Q: The target is a Halobacterial output domain-containing protein from Halobacteriales, possibly just one domain of it: MPVTSAEALTEFLRDRVGDHLRSVIYYDDSGGDVLYVRDDVEDEYTDEDIEQVVRDVRLEAVEKPHQESLYEHGPLNATIRCFGEAVEMHFPHDETSGTAVALDGEVFAIHNTFIGQCMDVMDD

The starting design is a 91-residue minibinder: PSEIEKKFLKLSKVAAEVVIQVLEESEDEELKIRVAKRGFVTLAKYAKRLKLKGLPSEFVDSFNEVLKYIFQGDFDNLLKETKKLYNILSN

Backbone model:
């Protein structure tokens, strides 16, 4: 079941990035379900803020078939948005459900990832 | 409807739900139009590319009215028509 996969992802992320994991939200037709939220993030965000994030990732799922048709690289399995202070990842499961993950922005630099290296090059 | 047409209808329902929420909760006209276009204009481009022909006529008529109101910037009729579309998709 997709929520079981999101729970497994939560445990994986807590092991791999520790306190850099900000949140994991599973959503479906019924709304959003917060599987994990770090205490400081919970203090910063209202229920309305969470609803707005869920709306945004649901719109990404609506856009998915157009993106797949435009680029023709096969299924769009995930999106990643790298902000200054956070990284947002979205894993659509089907037309109505998916998992949204937020990480601290420096997670890619700390883990010496390829995308982190690319961003370092662009900054000189 | 075909499998791809069924998926299109599900996505249209998601788009309708999100657009209704934004139209009811926000006073930001630019946000309203941006969200409506992200949902429905994107779907229209996808449907045109695939040449979808098995969609119910009631749905097609309502979907086209939604697009009309998006481009007119007519938020009152956009909300009414998007709710109509949602009801069509919910039965």
């Amino acid at each position: 079941m997709p929520v079981t996969s999101a729970e497994a992802l939560t445990e994986f992320l807590r092991d791999r990035v520790g306190d850099h994991l900000r949140s994991v939200i599973y959503y479906d037709d019924s709304g959003g379900d917060v599987l994990y939220v770090r205490d400081d993030v919970e203090d910063e965000y209202t229920d309305e803020d969470i609803e707005q994030v869920v709306r945004d990732v649901r719109l990404e799922a609506v856009e998915k078939p157009h993106q797949e048709s435009l680029y023709e690289h096969g299924p769009l399995n995930a999106t990643i948005r790298c902000f200054g202070e956070a990284v947002e990842m979205h894993f659509p499961h089907d037309e109505t459900s998916g998992t949204a993950v937020a990480l601290d922005g420096e997670v890619f630099a700390i883990h010496n990832t390829f995308i982190g290296q690319c961003m370092d090059v662009m900054d000189d | 409807p075909s499998e791809i047409e069924k998926k299109f209808l599900k996505l249209s329902k998601v788009a309708a739900e999100v657009v209704i929420q934004v139209l009811e909760e926000s006073e930001d006209e630019e946000l309203k139009i941006r969200v409506a276009k992200r949902g429905f204009v994107t779907l229209a481009k996808y449907a045109k590319r695939l040449k979808l022909k098995g969609l119910p006529s009631e749905f097609v008529d309502s979907f086209n009215e939604v697009l009309k109101y998006i481009f007119q910037g007519d938020f009152d009729n956009l909300l009414k028509e998007t709710k109509k579309l949602y009801n069509i998709l919910s039965n």

How does it sit?

A: The complexes are modeled, so every structure and binding outcome here is a prediction rather than a measurement. Two binder helices lie against a mostly helical site. On helix 1, L11, V14, A15 and V18 cover a hydrophobic patch formed by target L59, V62 and P65. Binder K7 and K10 rest against target loop residue E95, while binder E17 pairs with target R58, and binder Q21 and E25 engage target R55. On helix 2, R38 forms salt bridges with target D56 and E63, and binder V35, T42, L43, K45, Y46 and R49 line the target from L59 to S69.

Q: With that design as the baseline, what do the binder swaps L11->Y and L43->V do?

A: They are predicted to diminish binding. Both leucines touch target V62, and L11 also meets target P65 and E95. The variant cannot be placed reliably, so a poor fit of the larger ring or shorter valine is only an inference.

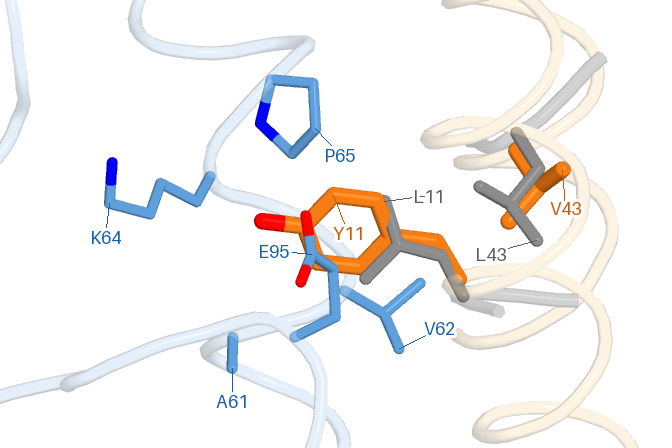
L11->Y and L43->V near target V62, P65 and E95, with old side chains gray, new ones orange and target residues blue. These views use one predicted model apiece and draw its polar contacts as dashes; the description keeps to bonds found in a majority of the models.

Q: What about V35->T on helix 2?

A: Predicted affinity is higher, and this becomes the baseline. Valine rests against target L59, whereas the similarly sized but more polar threonine only grazes it. The contacts don't explain the gain.

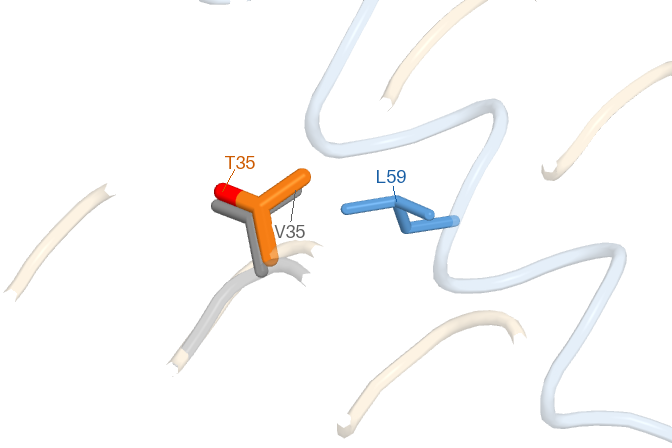
V35->T beside target L59.

Q: And L11->N with E17->Y on helix 1?

A: The predicted effect is negative. Asparagine keeps target E95 but loses target V62 and P65, and binder A15 also loses touch with V62. Tyrosine gives up the salt bridge to target R58. Lost hydrophobic cover, lost charge pairing or both could be responsible.

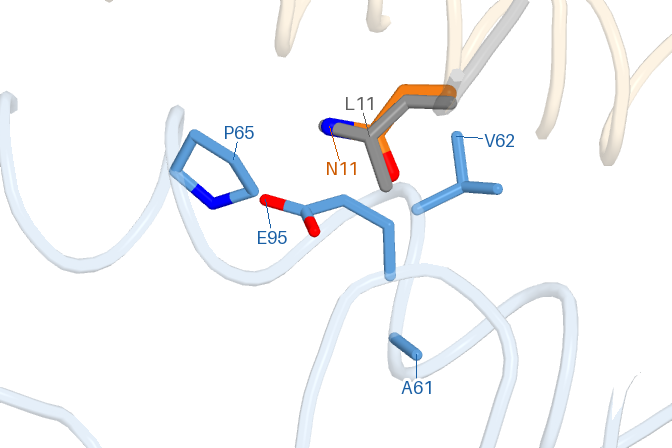
L11->N near target V62, P65 and E95.

Q: How does G39->A on helix 2 fare?

A: It gives a poorer predicted binder. Alanine, like glycine, hardly reaches target L59 and V62, but binder Q21 trades its hydrogen bond to target R55 for simple packing. The added methyl may shift how the helices settle.

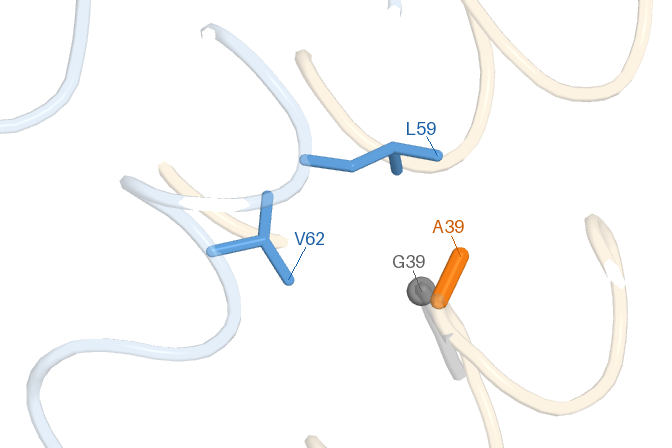
G39->A beside target L59 and V62.

Q: The next step pairs E17->D with F40->P. What happens?

A: It is predicted to boost binding, and both swaps join the baseline. The shorter aspartate keeps the salt bridge to target R58, while position 40 on helix 2 has no lasting target contact either way. Binder Q21 gains packing against target R55, and binder R38 gains a hydrogen bond to the backbone of target D56. Proline may adjust helix 2, but neither swap can be credited alone.

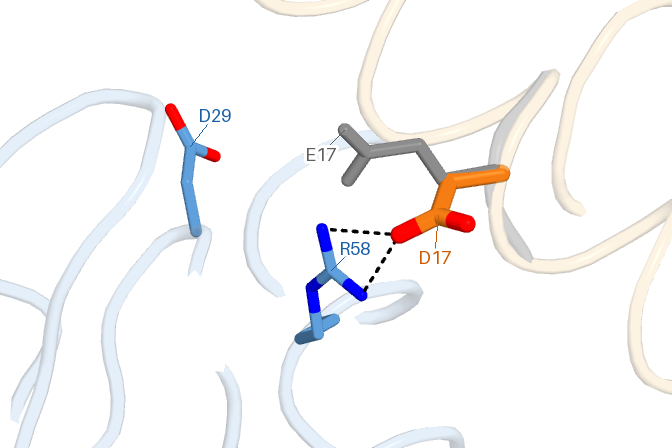
E17->D near target D29 and R58.

Q: What about V14->T with L43->Q?

A: Predicted affinity is much lower, and no dependable binding arrangement emerges. In the baseline, V14 nestles among target R58, V62 and T96, and L43 also meets V62. Both replacements add polarity, which probably suits that hydrophobic spot badly.

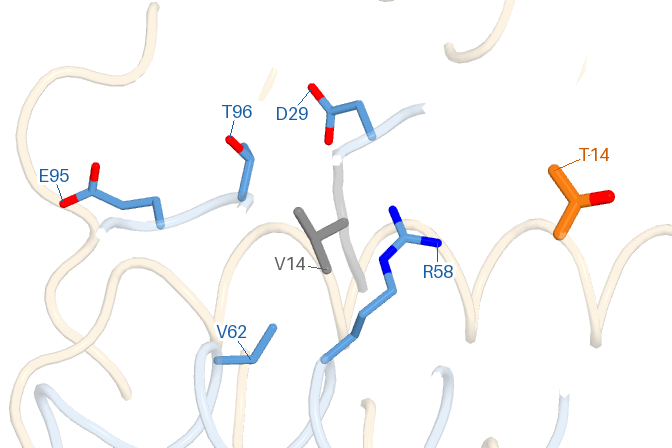
V14->T, laid onto the earlier design's pose, near target R58, V62 and T96.

Q: And K10->V with L50->K?

A: This is a better predicted binder and becomes the baseline. On helix 1, valine lies against target E95 as lysine does, so that contact needs no positive charge. On helix 2, the new lysine just reaches target S69, where leucine has no steady contact. Binder Q21 loses its packing against target R55. These small changes leave the gain unexplained.

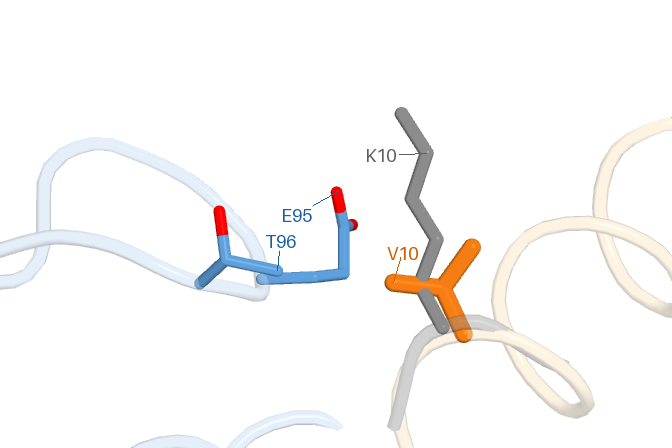
K10->V near target E95 and T96.

Q: What comes of V18->I with K45->R?

A: The pair is predicted to be harmful. Isoleucine keeps valine's contacts with target R55, R58 and L59, and position 45 still only brushes target H66. Binder V22 gains contact with target R55, but binder R38 loses its hydrogen bond to the target D56 backbone. Extra bulk may nudge the helices out of place.

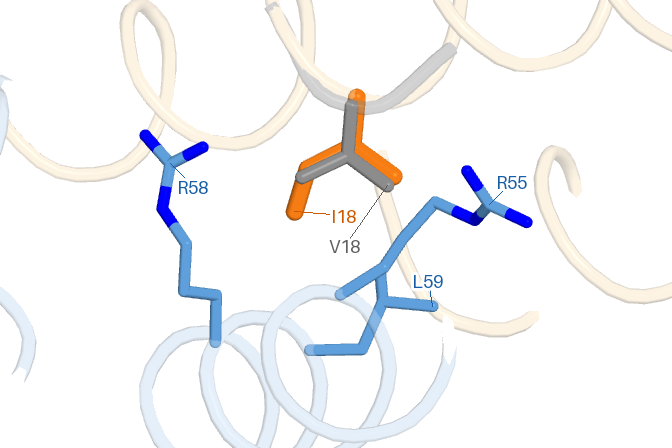
V18->I among target R55, R58 and L59.

Q: Suppose V18->I comes with Q21->E?

A: Predicted affinity is lower. Isoleucine keeps the same partners, binder V22 again meets target R55, and glutamate turns the hydrogen bond to R55 into a salt bridge. An added charge pair evidently guarantees nothing. Isoleucine is a suspect in both steps, though it is never tested alone.

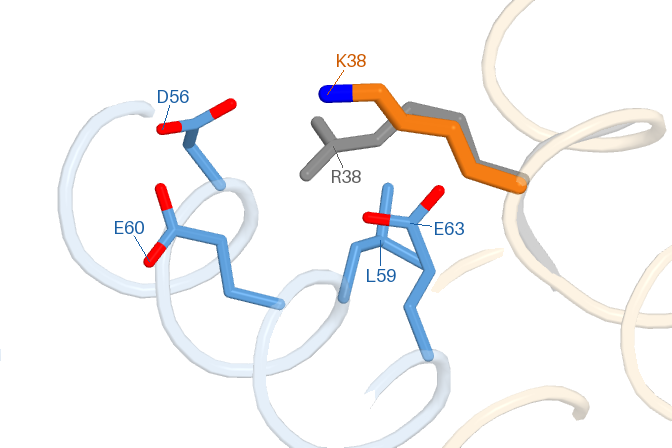
R38->K, a swap from the step taken up below, near target D56, L59 and E63.

Q: Between those two steps comes Q21->G with R38->K. How does it compare with the baseline?

A: Its predicted effect is strongly negative. Glycine loses the hydrogen bond to target R55 and generally weakens helices. Lysine still lies against target L59 and E63, but lacks arginine's salt bridges to target D56 and E63 and its backbone hydrogen bond. Charge alone may not replace arginine's broad, branched tip.

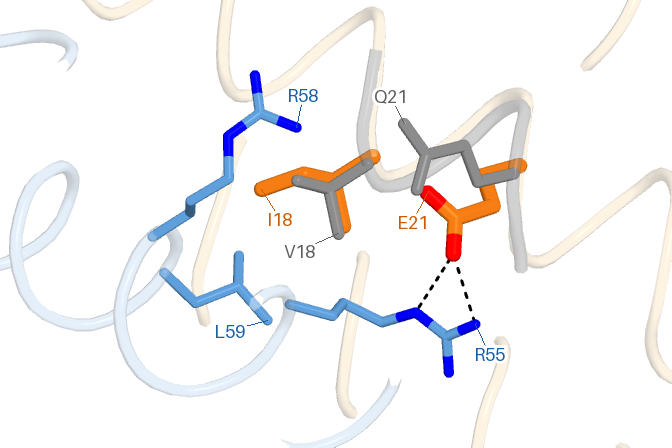
V18->I and Q21->E, discussed above, near target R55, R58 and L59.

Q: What do V14->W and V18->Q do?

A: They are predicted to diminish binding sharply, leaving the binder's position uncertain. The two valines fit against target L59, V62 and their neighbors. Tryptophan is plausibly too large there, and glutamine too polar.

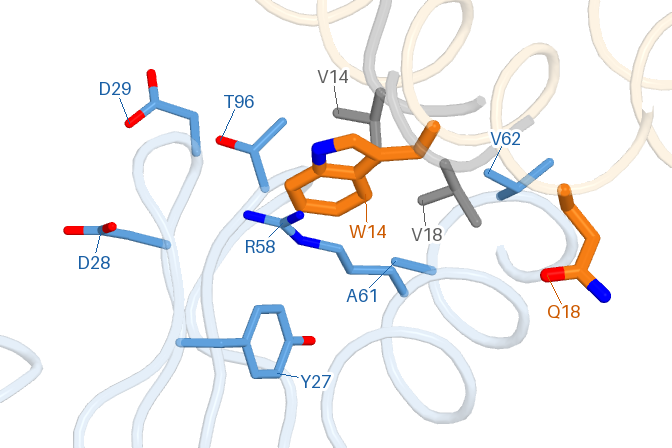
V14->W and V18->Q near target R58, V62 and T96.

Q: How about K7->R with R49->L?

A: The step is predicted to be harmless but no help, so the baseline stays. Arginine at 7 adds a salt bridge to target E95. Leucine at 49 loses the hydrogen bond and close packing with target S69, and binder Y46 also loses S69. The gain and losses may cancel.

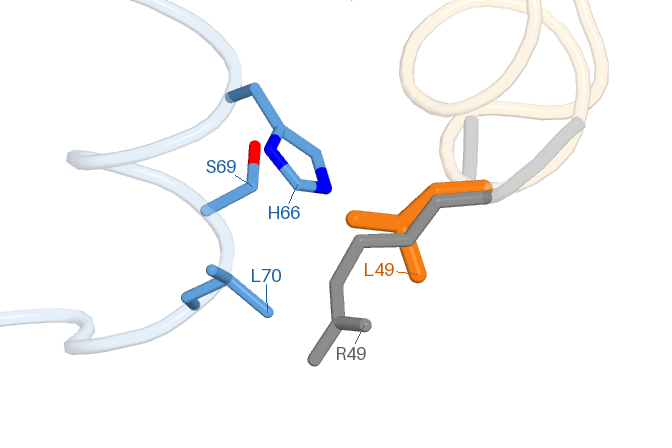
R49->L near target H66, S69 and L70.

Q: And K7->H with K50->N?

A: The result is a poorer predicted binder. Histidine adds a hydrogen bond to target E95, and asparagine makes one to target S69, so the contacts don't explain it. Removing two positive charges near an acidic target might matter.

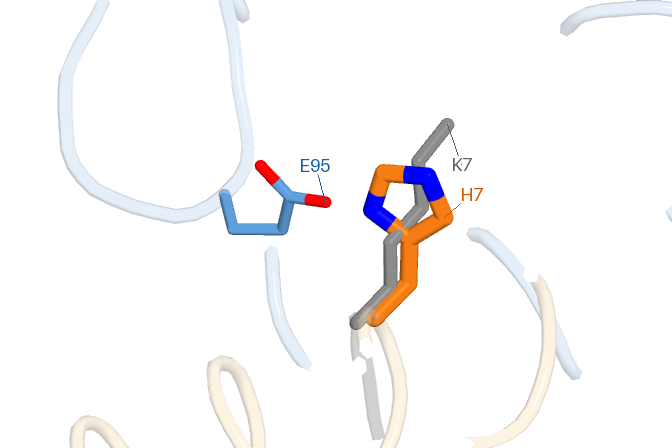
K7->H beside target E95.

Q: What follows from A15->V with D17->F?

A: Predicted affinity is far lower, with no trustworthy placement of the binder. Alanine sits against target V62, where a branched side chain may not fit, and phenylalanine cannot replace aspartate's salt bridge to target R58.

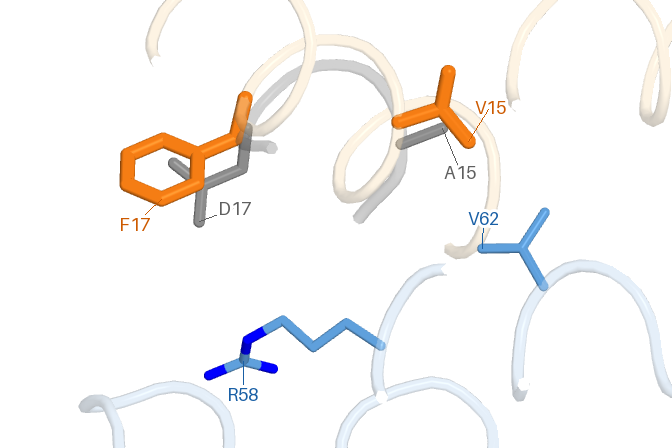
A15->V and D17->F near target R58 and V62.

Q: What does Q21->L do by itself?

A: It is predicted to be very harmful. Leucine cannot make glutamine's hydrogen bond and scarcely reaches target R55. As a lone swap, it gives the clearest sign that this position needs a polar partner for that arginine.

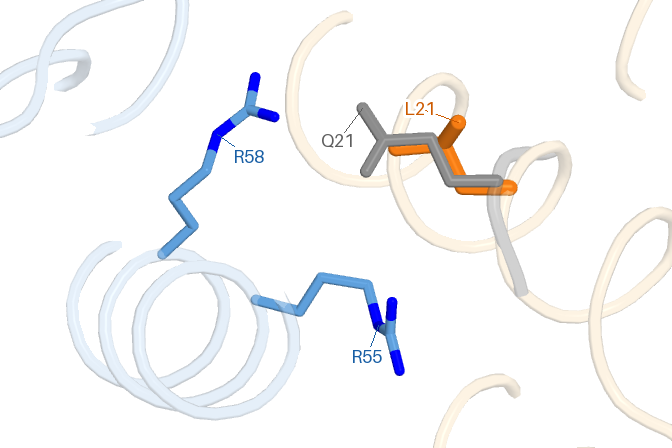
Q21->L near target R55 and R58.

Q: And Q21->N with K45->R?

A: The predicted effect is negative. Asparagine keeps the hydrogen bond to target R55 and packs against it, and binder V22 gains that packing too. Arginine at 45 loses lysine's faint touch on target H66. The shorter amide may draw helix 1 inward, but either swap could carry the cost.

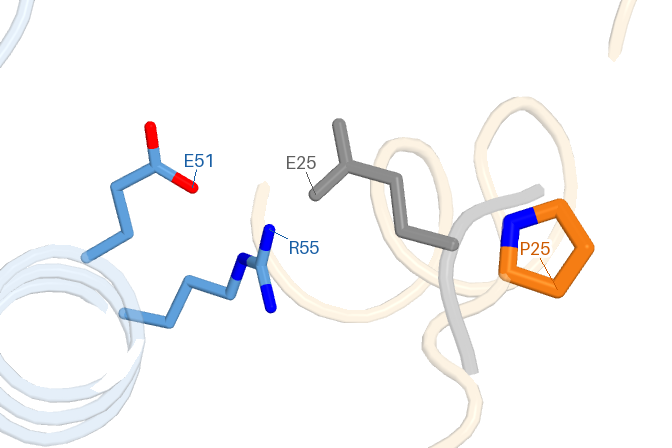
E25->P, from the step taken up below, laid onto the earlier design's pose near target E51 and R55.

Q: Just before that step comes D17->P with E25->P. How does it fare?

A: It makes a much poorer predicted binder, with no reliable fit to the target. The swaps remove the acids that pair with target R58 and R55, and two prolines probably disrupt helix 1. Any relief of the repulsion between binder E25 and target E51 fails to compensate.

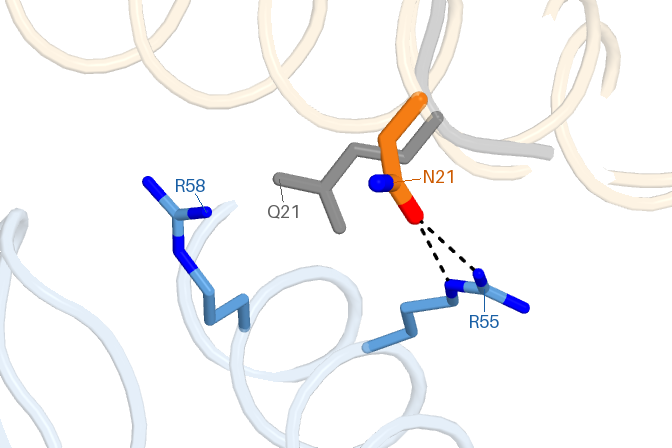
Q21->N, discussed above, near target R55 and R58.

Q: What about E65->K on helix 3?

A: Predicted affinity is essentially unchanged, and the swap is not kept. Neither side chain has a lasting contact with the target, which probably explains why reversing the charge matters little.

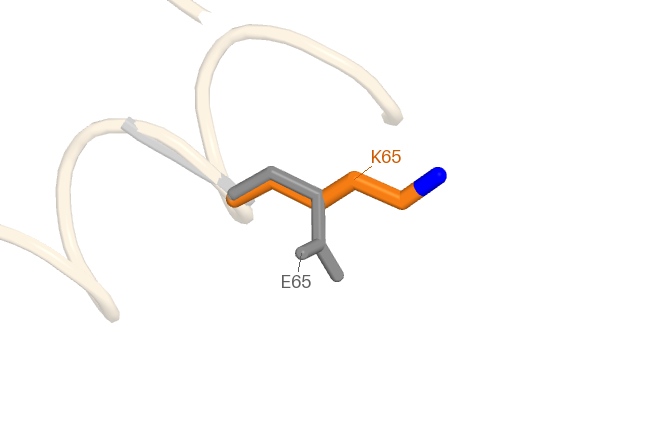
E65->K, with no target residue close enough to be drawn.

Q: And L11->W with T42->K?

A: Together they are predicted to diminish binding greatly. Tryptophan keeps target P65 and E95 but loses target V62, and binder Y46 loses target H66. Lysine at 42 stays against H66 and turns packing with target E63 into a salt bridge, while binder K7 gains one to target E95. The new charge pairs apparently cannot offset the disturbed packing.

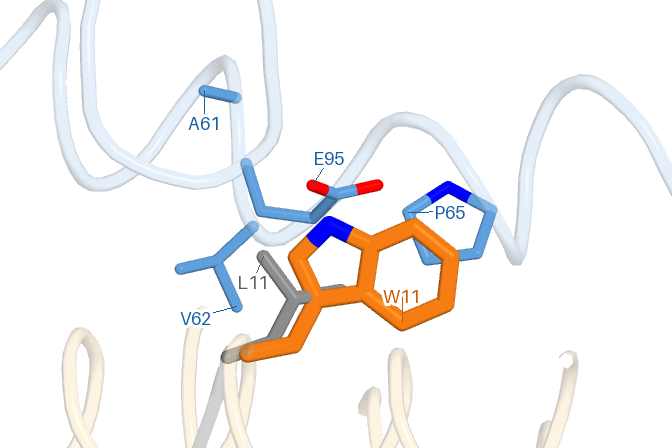
L11->W near target V62, P65 and E95.

Q: Which design is best overall?

A: The one carrying K10->V, E17->D, V35->T, F40->P and L50->K, a far better predicted binder than the start, with a confidently modeled interface: PSEIEKKFLVLSKVAADVVIQVLEESEDEELKIRTAKRGPVTLAKYAKRKKLKGLPSEFVDSFNEVLKYIFQGDFDNLLKETKKLYNILSN

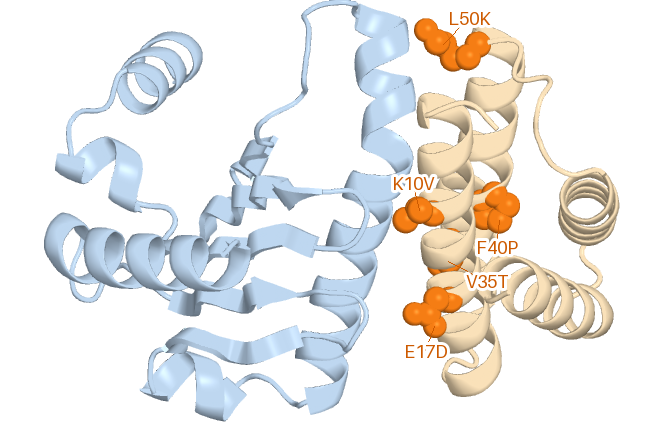
The whole final complex, with the target pale blue, the binder pale orange and side chains that differ from the start as orange spheres.

Q: What does this target want from a binder?

A: The predictions favor compact hydrophobic side chains at binder L11, V14, A15, V18 and L43, covering target L59, V62 and P65. Around them, they favor polar partners: binder D17 for target R58, binder Q21 and E25 for target R55, and binder R38 for target D56 and E63. Binder T42, Y46 and R49 extend the interface toward target H66 and S69, while positions 10, 35 and 50 leave room for change.

They disfavor added bulk or polarity in the hydrophobic center, prolines along the contacting face of helix 1, and trading close packing for extra salt bridges. Most of these lessons rest on paired swaps, but single swaps support keeping glutamine at 21, threonine at 35 and glycine at 39.